# Mutational analysis of an antibody Fv designed against a cysteine dioxygenase family protein

The target is a cysteine dioxygenase family protein from a Planctomycetota bacterium, possibly one domain of it.

Target sequence: MTTSPDPTFAPPIRRLLDRVAAAAKLNDIEATCAGVKAALCEEIVDGGLELPRELVRPASDRYARRLLAKCPDNLFAIVIMVWGTGQGTPIHDHAGKWCVECVYDGRIKVTSYDRLEETETTARFRAEDVVFAEKGNAGALIPPRDYHVIENAREAPSVTIHVYGGEMDGCHAFFPLEADCYEKKWCDLCYTPIE

Starting Fv, numbered sequentially along each chain: VH: QVQLVQSGAELKKPGSSVKVSCKASGYTSTNPTYNWVKQAPGQGLEWIGRINTEIGSTHYNQDFKDKATLTVDKSTNTAYMELSSLRSEDTAVYYCARVAPPSSLDWGQGTLVTVSS VL: DIQMTQSPSTLSASVGDRVTITCKASENNKNEASWYQQKPGKAPKLLIYGTSKLQTGVPSRFSGSGSGTDFTLTISSLQPDDFATYYCGQYDVDTKTFGQGTKVEVK

This is the structural model for those sequences.
């Protein structure tokens, strides 16, 4: 995996990588997330950003998760998520990392959650907000207020770009038990093969 | 909003097996957990077990761990319960129930399984 | 395994009555209780979760209370639609248990 801009990337992708790298070096998480958010939105809407076709192909069993780039010193990673019809996530956190997400193509429903109680094995949640997002819409997720669900909101694949404050190879996910109570588990996150 | 449709009634011989399906209809992209519940004629509710769709993890009532097998097919939004080595005591209505974020709980219409002669 | 014992098994009541159904767990595992309503030939319906929280769409005449091993479902003023069988339930990460049921019938 490359950790600095790969010279074979198309100019819009290289520009995105340079802008994200600059923002990630700021010593203020809010400023970093604002800079990453601006970079994603502007490059997607006005900058002609086109992702390689092999990174945006949906998977049949679950959403696809593919690495676009990772910083050498693990300051950030950029991951492409592809949501087929009916695909989404459990309630999950981001392993203590900041995250900025932007819709590249399609329509996504994002539900944010308040954590009400937590034990070693369970948590209770209440839905806080529901947002529908389309191309160029972005949001920042800063722990500890980063519990959410992402769901595809159309009858065709949707694609999002996710920038994490370091490579995220796992997170807590929460699986329904009854009512507002969920089983808490650490889940490893793997990359989907390029087909 | 989400509707669960179970497979139709089954008439089975002792010693055979049956596989009951529970299909969620509508636009479902959440991480549901399915529970299965037995209700023998004139009796109360008895929990069989549950399965989480995302990771396939299962938990079984001890009384059913050698009787029931729970599976899911994420691509069709369908949960399955297979009952093995059927006996007359397995005659019951079997319900599936789907738990999903934020706190939804939906029940299927029930499937009558009759085990006789 | 936790066992849930409901009282009474059958209850005769008239429209307008205050109805109380109790459920006792065989041991205190600090878990919350749920309450379900079932009408003949129909699937159960969740009424109360988390011991006292009302499920969306359930009339406010239903309420739940309790802690430890003792849980109560109350119908403040019984309506014709409330004649049914009621079940309590309790769960944890590994299991779920139902009470044996309480039939509420016309007096």
């Amino acid at each position: 995996m490359t950790t600095s801009p790969d010279p074979t990337f198309a100019p819009p992708i290289r520009r995105l990588l340079d802008r994200v790298a600059a923002a990630a070096k700021l010593n203020d998480i809010e400023a970093t997330c604002a800079g990453v958010k601006a970079a994603l939105c502007e490059e997607i809407v006005d900058g002609g950003l086109e992702l390689p076709r092999e990174l945006v192909r949906p998977a049949s069993d679950r959403y696809a998760r593919r690495l676009l780039a990772k910083c050498p010193d693990n300051l950030f990673a950029i991951v492409i998520m592809v949501w087929g019809t009916g695909q989404g996530t459990p309630i999950h956190d981001h392993a203590g990392k900041w995250c900025v997400e932007c819709v590249y193509d399609g329509r996504i429903k994002v539900t944010s959650y308040d954590r009400l109680e937590e034990t070693e094995t369970t948590a209770r949640f209440r839905a806080e907000d529901v947002v529908f997002a389309e191309k160029g819409n972005a949001g920042a997720l800063i722990p500890p207020r980063d519990y959410h669900v992402i769901e595809n909101a159309r009858e065709a694949p949707s694609v999002t770009i996710h920038v994490y404050g370091g490579e995220m190879d796992g997170c807590h996910a929460f699986f329904p038990l009854e009512a507002d109570c969920y089983e808490k588990k650490w889940c490893d996150l793997c990359y989907t093969p390029i087909e | 909003q989400v509707q669960l449709v179970q497979s139709g009634a089954e008439l089975k011989k002792p010693g055979s097996s049956v596989k009951v399906s529970c299909k969620a209809s509508g636009y479902t992209s959440t991480n549901p957990t399915y529970n299965w519940v037995k209700q023998a004629p004139g009796q109360g509710l008895e929990w069989i077990g549950r399965i989480n769709t995302e990771i396939g993890s299962t938990h079984y009532n001890q009384d059913f761990k050698d009787k029931a097998t729970l599976t899911v097919d994420k691509s069709t939004n369908t949960a399955y319960m297979e009952l093995s080595s059927l006996r007359s005591e397995d005659t019951a209505v079997y319900y599936c129930a789907r738990v999903a974020p934020p706190s939804s709980l939906d029940w299927g219409q029930g499937t009558l399984v009759t085990v006789s002669s | 395994d936790i066992q849930m014992t409901q009282s009474p098994s059958t209850l005769s009541a008239s429209v307008g009555d205050r109805v109380t159904i109790t459920c006792k767990a065989s041991e205190n595992n600090k878990n919350e209780a749920s309450w379900y309503q079932q009408k003949p030939g129909k699937a159960p319906k969740l009424l109360i979760y988390g011991t006292s929280k009302l499920q969306t769409g359930v009339p406010s005449r239903f309420s739940g209370s309790g802690s430890g091993t003792d849980f109560t479902l109350t119908i403040s003023s019984l309506q014709p639609d409330d004649f049914a069988t009621y079940y309590c339930g309790q769960y944890d990460v590994d299991t779920k248990t139902f009470g044996q049921g309480t039939k509420v019938e016309v007096k």

All structures and mutational effects described here come from computation rather than experiment.

## Variant 1

VH Glu54Arg, in CDR-H2, leaves predicted binding essentially unchanged. The glutamate forms a salt bridge with target Arg62 and rests against target Phe175. Arginine instead brings a like charge near Arg62, but lies against target Pro90 and hydrogen-bonds to the target backbone at Gly88, which may compensate. The starting design remains the template.

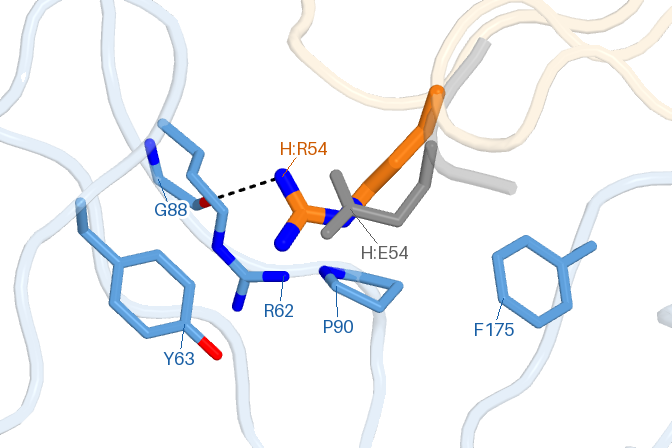
VH Glu54Arg near target Arg62, Gly88, Pro90 and Phe175, with the old side chain gray, the new one orange and target residues blue. These views use one predicted model apiece and draw its polar contacts as dashes; a bond that most other predictions lack is treated as absent in the text.

## Variant 2

VH Tyr27Asp with VL Val93His is predicted to be harmless, without a clear benefit. In CDR-H1, the tyrosine only grazes target Gly86 and Asn152, and aspartate makes no lasting contact. In CDR-L3, histidine exchanges the valine's contact with target Glu183 for one with Thr121. New salt bridges elsewhere bring no net advantage, and neither mutation is kept.

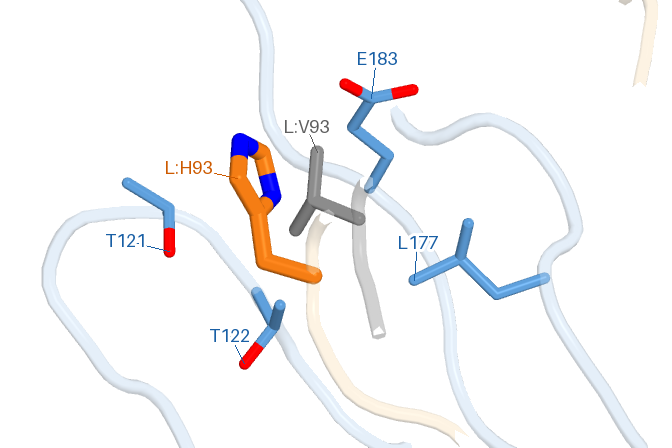
VL Val93His with target Thr121, Thr122, Leu177 and Glu183.

## Variant 3

VL Ala33Val with VL Val93Gly is predicted to destabilize the complex severely, and no reliable binding mode emerges. Glycine removes the side chain that meets target Glu183 and may loosen CDR-L3. VL Ala33 has no persistent target contact, so valine there could act through the shape of CDR-L1. The effects cannot be separated, and both mutations are dropped.

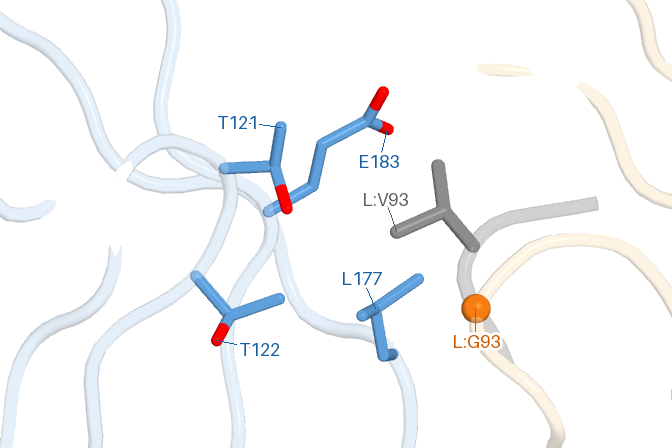
VL Val93Gly superimposed on the template's pose, beside target Thr121, Leu177 and Glu183.

## Variant 4

Combining VH Tyr27Pro, Asn31Val and Ile55Phe with VL Lys53Tyr greatly reduces predicted binding and leaves the docking uncertain. In the template, VH Asn31 touches target Pro90, VH Ile55 lies against target Phe175 and Lys185, and VL Lys53 pairs with target Asp180. Loss of that salt bridge, crowding by phenylalanine or distortion of CDR-H1 could each contribute. The template stands.

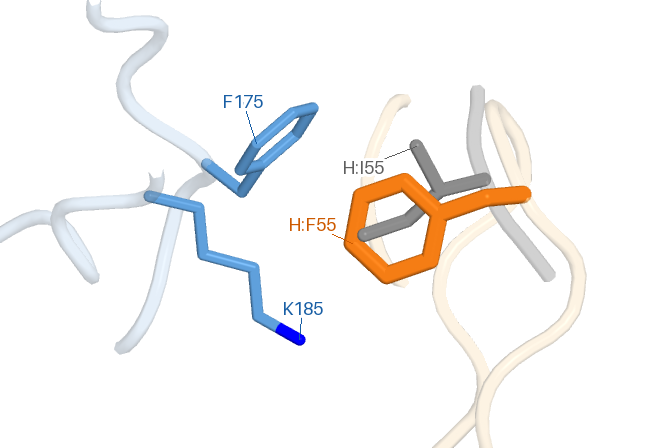
VH Ile55Phe superimposed on the template's pose, beside target Phe175 and Lys185.

## Variant 5

VH Thr33Asp with VL Val93Ile underperforms badly in silico, giving no dependable pose, and is discarded. VH Thr33, in CDR-H1, both rests on target Pro176 and hydrogen-bonds to its backbone. Aspartate would put a charge against that nonpolar ring, a plausible penalty, although the larger isoleucine beside target Glu183 may also matter.

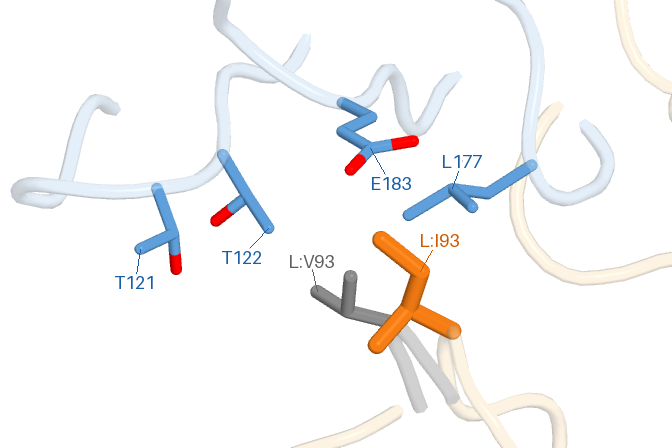
VL Val93Ile superimposed on the template's pose, beside target Thr121, Leu177 and Glu183.

## Variant 6

VH Pro32Gly with VL Tyr91Thr is predicted to boost binding, and this variant becomes the template. In CDR-L3, threonine gives up the tyrosine's contact with target Cys181, but stays against Leu177 and Glu178 and adds a hydrogen bond to the Glu178 carboxylate. The glycine only brushes target Pro176, while neighboring VH Asn31 gains contact with that proline and a hydrogen bond to the target backbone at Phe174. Either mutation could supply the gain, which comes despite loss of the salt bridge between VH Glu54 and target Arg62.

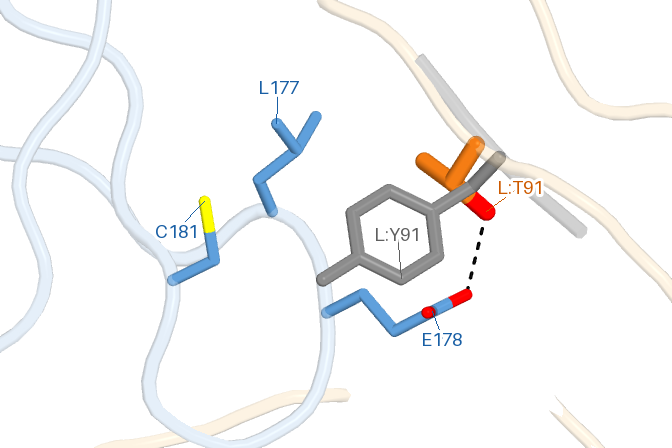
VL Tyr91Thr with target Leu177, Glu178 and Cys181.

## Variant 7

VH Pro101Asp, in CDR-H3, is predicted to be harmful. Proline sits against target Pro176 and Tyr182, whereas aspartate makes only glancing contact with Ala179 and Tyr182. Adjacent VH Pro102 also loses its backbone hydrogen bond to target Tyr182. A charged group probably suits these rings poorly, and the proline is retained.

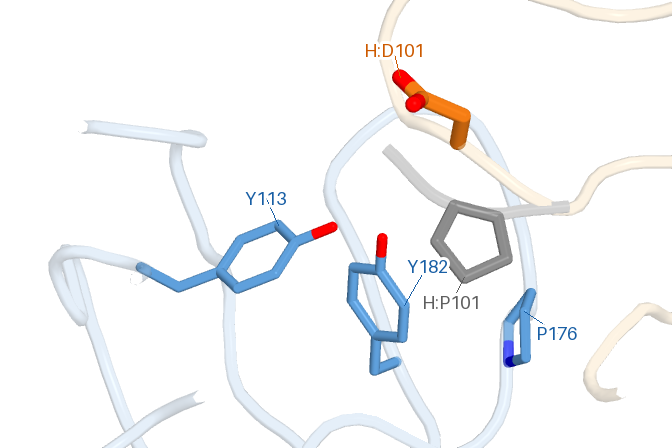
VH Pro101Asp with target Tyr113, Pro176 and Tyr182.

## Variant 8

With VH Pro101Val, predicted binding is reduced and the template is kept. Valine preserves the contacts with target Pro176 and Tyr182, yet the hydrogen bond from VH Pro102 again disappears. Nonpolar character alone therefore seems insufficient, and proline may serve by restraining the CDR-H3 backbone.

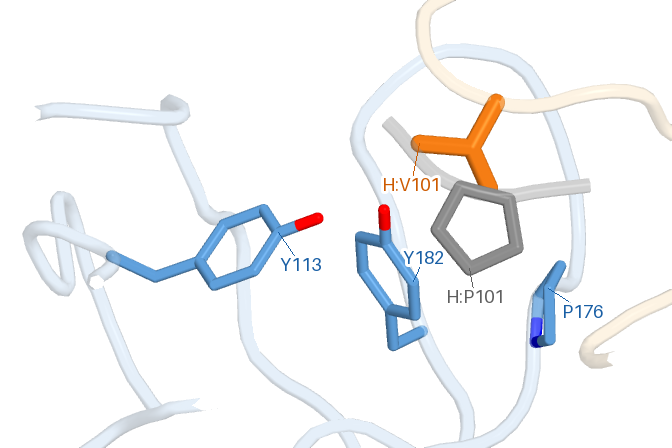
VH Pro101Val with target Tyr113, Pro176 and Tyr182.

## Variant 9

VH Glu54Phe outperforms the template in silico and replaces it. The glutamate, no longer paired with target Arg62, touches only Phe175. Phenylalanine keeps that contact and extends to target Tyr63 and Pro90. An aromatic ring probably covers this cluster of aromatic and proline rings better than a flexible, charged side chain can.

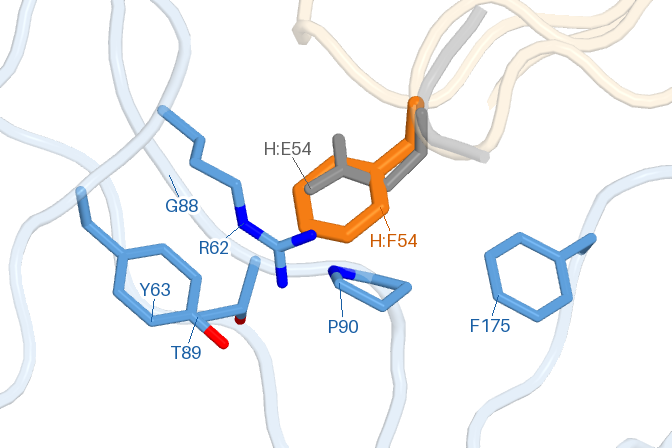
VH Glu54Phe with target Arg62, Tyr63, Pro90 and Phe175.

## Variant 10

VH Thr33Asn with VL Tyr49Leu is predicted to diminish binding and is not adopted. Asparagine hydrogen-bonds to the target backbone at Pro176 and Leu177, but lacks the threonine's packing against Pro176. At the VL framework position, leucine contacts target Glu178 and Ala179 in place of Ala179 and Asp180. VH Val99 also comes away from target Pro176, Leu177 and Glu178, suggesting that added hydrogen bonds do not repay the lost close fit.

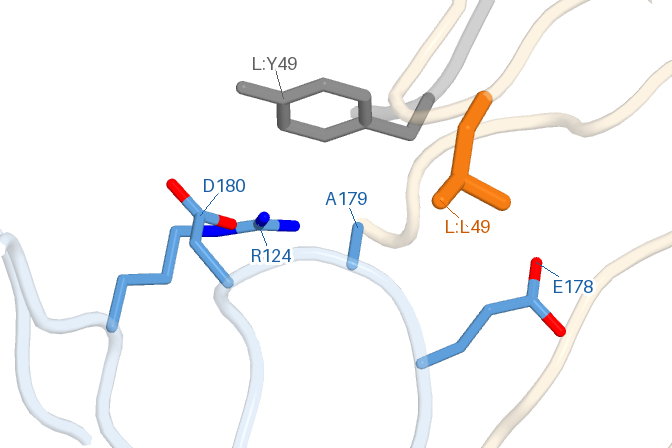
VL Tyr49Leu with target Arg124, Glu178, Ala179 and Asp180.

## Variant 11

VH Pro101Asp, now on the template carrying VH Phe54, again underperforms in silico and is rejected. Aspartate abandons target Pro176 and Tyr182 and merely skims Ala179. The hydrogen bond from VH Pro102 to target Tyr182 is lost, consistent with a rearranged CDR-H3.

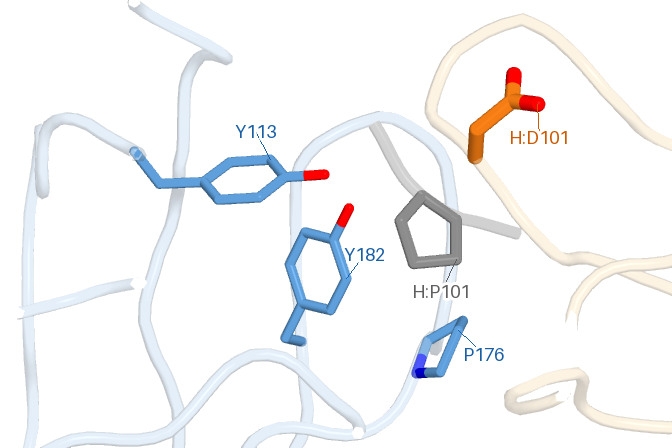
VH Pro101Asp with target Tyr113, Pro176 and Tyr182.

## Variant 12

VH Asn31Met with VH Asn52Trp is predicted to destabilize the complex markedly, so the template is retained. Methionine reaches target Thr89, Pro90, Val149 and Glu151, but forfeits the asparagine's contact with Pro176 and its hydrogen bond to the Phe174 backbone. In CDR-H2, tryptophan keeps target Phe175 and adds Lys185. VH Ser103 and VL Tyr49 both lose target Asp180, so the added bulk may shift the Fv despite the wider local contact.

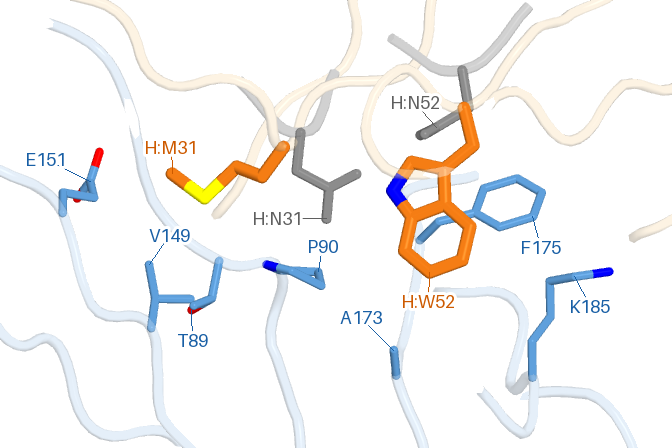
VH Asn31Met and Asn52Trp with target Thr89, Pro90, Val149, Glu151, Phe175 and Lys185.

## Variant 13

Predicted binding falls sharply with VH Arg50Phe, which yields no trustworthy pose and is set aside. This CDR-H2 arginine has only marginal contact with target Leu177, too little to explain the result. It may support the surrounding loops or offer a favorable charge near target Glu183.

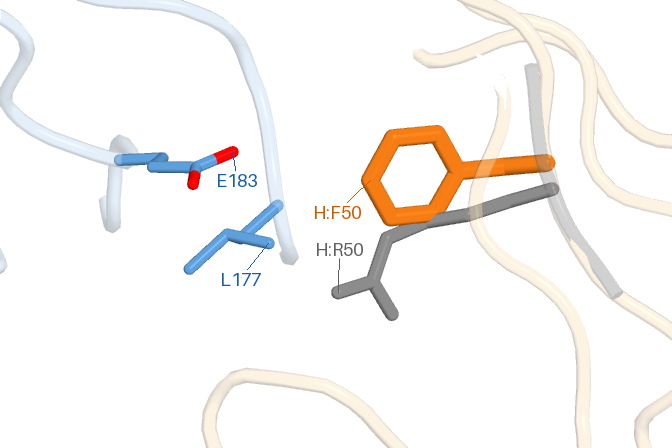
VH Arg50Phe superimposed on the template's pose, beside target Leu177 and Glu183.

## Variant 14

VH Ile55Glu, Val99Arg, Pro102Leu and Ser103Trp are together predicted to be very harmful, and the model cannot place the Fv with confidence. Charges replace the nonpolar groups facing target Phe175 and the Pro176–Glu178 stretch. CDR-H3 also loses a proline that contacts target Tyr113, Ala127 and Tyr182, and gains a bulky ring where serine meets target Ala179 and Asp180. No single cause can be assigned, and none of the mutations is kept.

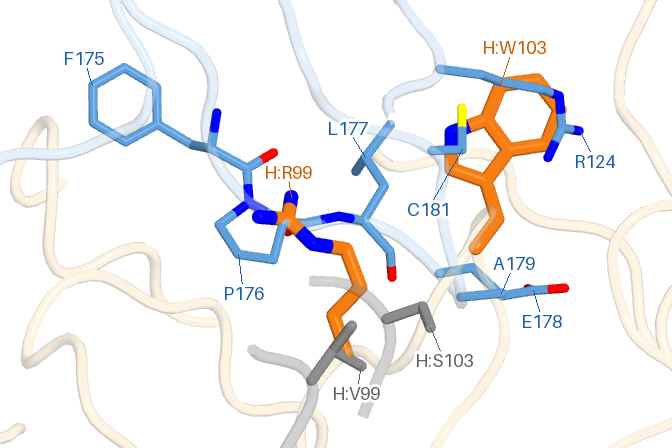
VH Val99Arg and Ser103Trp superimposed on the template's pose, beside target Phe175, Pro176, Leu177, Glu178 and Ala179.

## Variant 15

VH Gly32Ser, Ala100Gly and Leu105Glu with VL Glu32Leu are predicted to stabilize the complex, and all enter the template. Their own contacts explain little. VH Ser32 and Gly100 only graze target Pro176, VH Glu105 has no lasting contact, and VL Leu32 is as marginal to target Arg124 as the glutamate it replaces.

The benefit may come from repositioned loops. VH Tyr27 now hydrogen-bonds to target Glu151, VH Asn31 meets target Phe175, and VH Phe54 forms a backbone hydrogen bond with target Arg62. Meanwhile, VH Pro101 leaves target Pro176 and Tyr182, and VH Pro102 loses its hydrogen bond, so those interactions appear dispensable in this context.

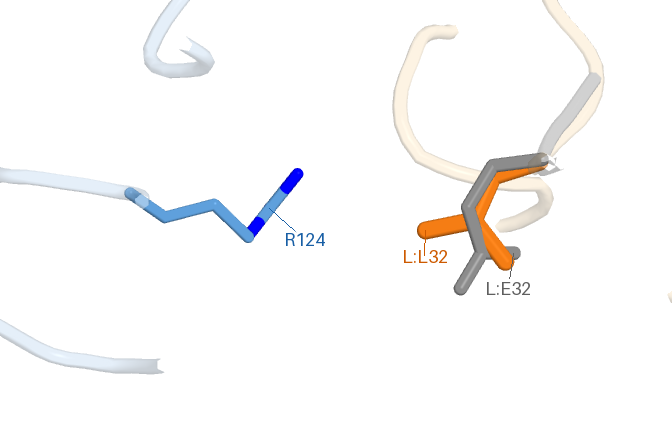
VL Glu32Leu with target Arg124.

## Variant 16

VH Phe54Tyr leaves predicted binding about the same and is not carried forward. Both rings lie against target Thr89, Pro90 and Phe175. Tyrosine hydrogen-bonds to the target backbone at Gly88, while the bond to Arg62 is lost. The shared ring, more than the hydroxyl, appears to be what matters.

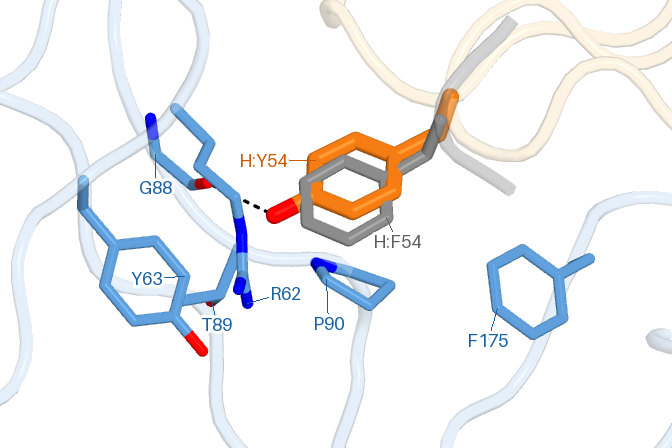
VH Phe54Tyr with target Arg62, Gly88, Thr89, Pro90 and Phe175.

## Final design and target preferences

The best design is variant 15, which has a confidently modelled interface and far outperforms the starting Fv in silico. Relative to the start, it carries VH Pro32Ser, Glu54Phe, Ala100Gly and Leu105Glu, and VL Glu32Leu and Tyr91Thr.

Final Fv: VH: QVQLVQSGAELKKPGSSVKVSCKASGYTSTNSTYNWVKQAPGQGLEWIGRINTFIGSTHYNQDFKDKATLTVDKSTNTAYMELSSLRSEDTAVYYCARVGPPSSEDWGQGTLVTVSS VL: DIQMTQSPSTLSASVGDRVTITCKASENNKNLASWYQQKPGKAPKLLIYGTSKLQTGVPSRFSGSGSGTDFTLTISSLQPDDFATYYCGQTDVDTKTFGQGTKVEVK

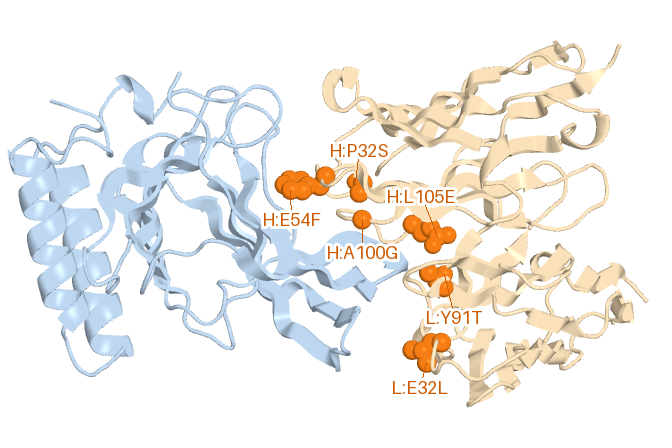
The final complex, with the target pale blue, the Fv pale orange and side chains that differ from the start as orange spheres.

The predictions favor a binder that fits closely along target residues Phe174 to Asp180. Compact polar side chains, VH Asn31 and Thr33, bond to the backbone of this segment while resting on Pro176. Nonpolar VH Ile55 and Val99 cover target Phe175 and Pro176–Glu178, respectively, and VL Tyr49 lies against target Ala179 and Asp180. Target Glu178 is suited by hydrogen-bond donors and a positive charge, supplied by VL Ser34, Tyr36, Thr91 and Lys96. The patch around target Pro90 and Phe175 prefers an aromatic ring at VH position 54, the only gain traced to a single mutation.

The predictions argue against replacing VH Arg50 with phenylalanine or VH Pro101 with aspartate or valine, even though neither residue makes a firm target contact in the final model. Less certainly, because these mutations appear only in combinations, they disfavor bulky side chains at VH positions 31, 52 and 103 and charges at VH positions 33, 55 and 99.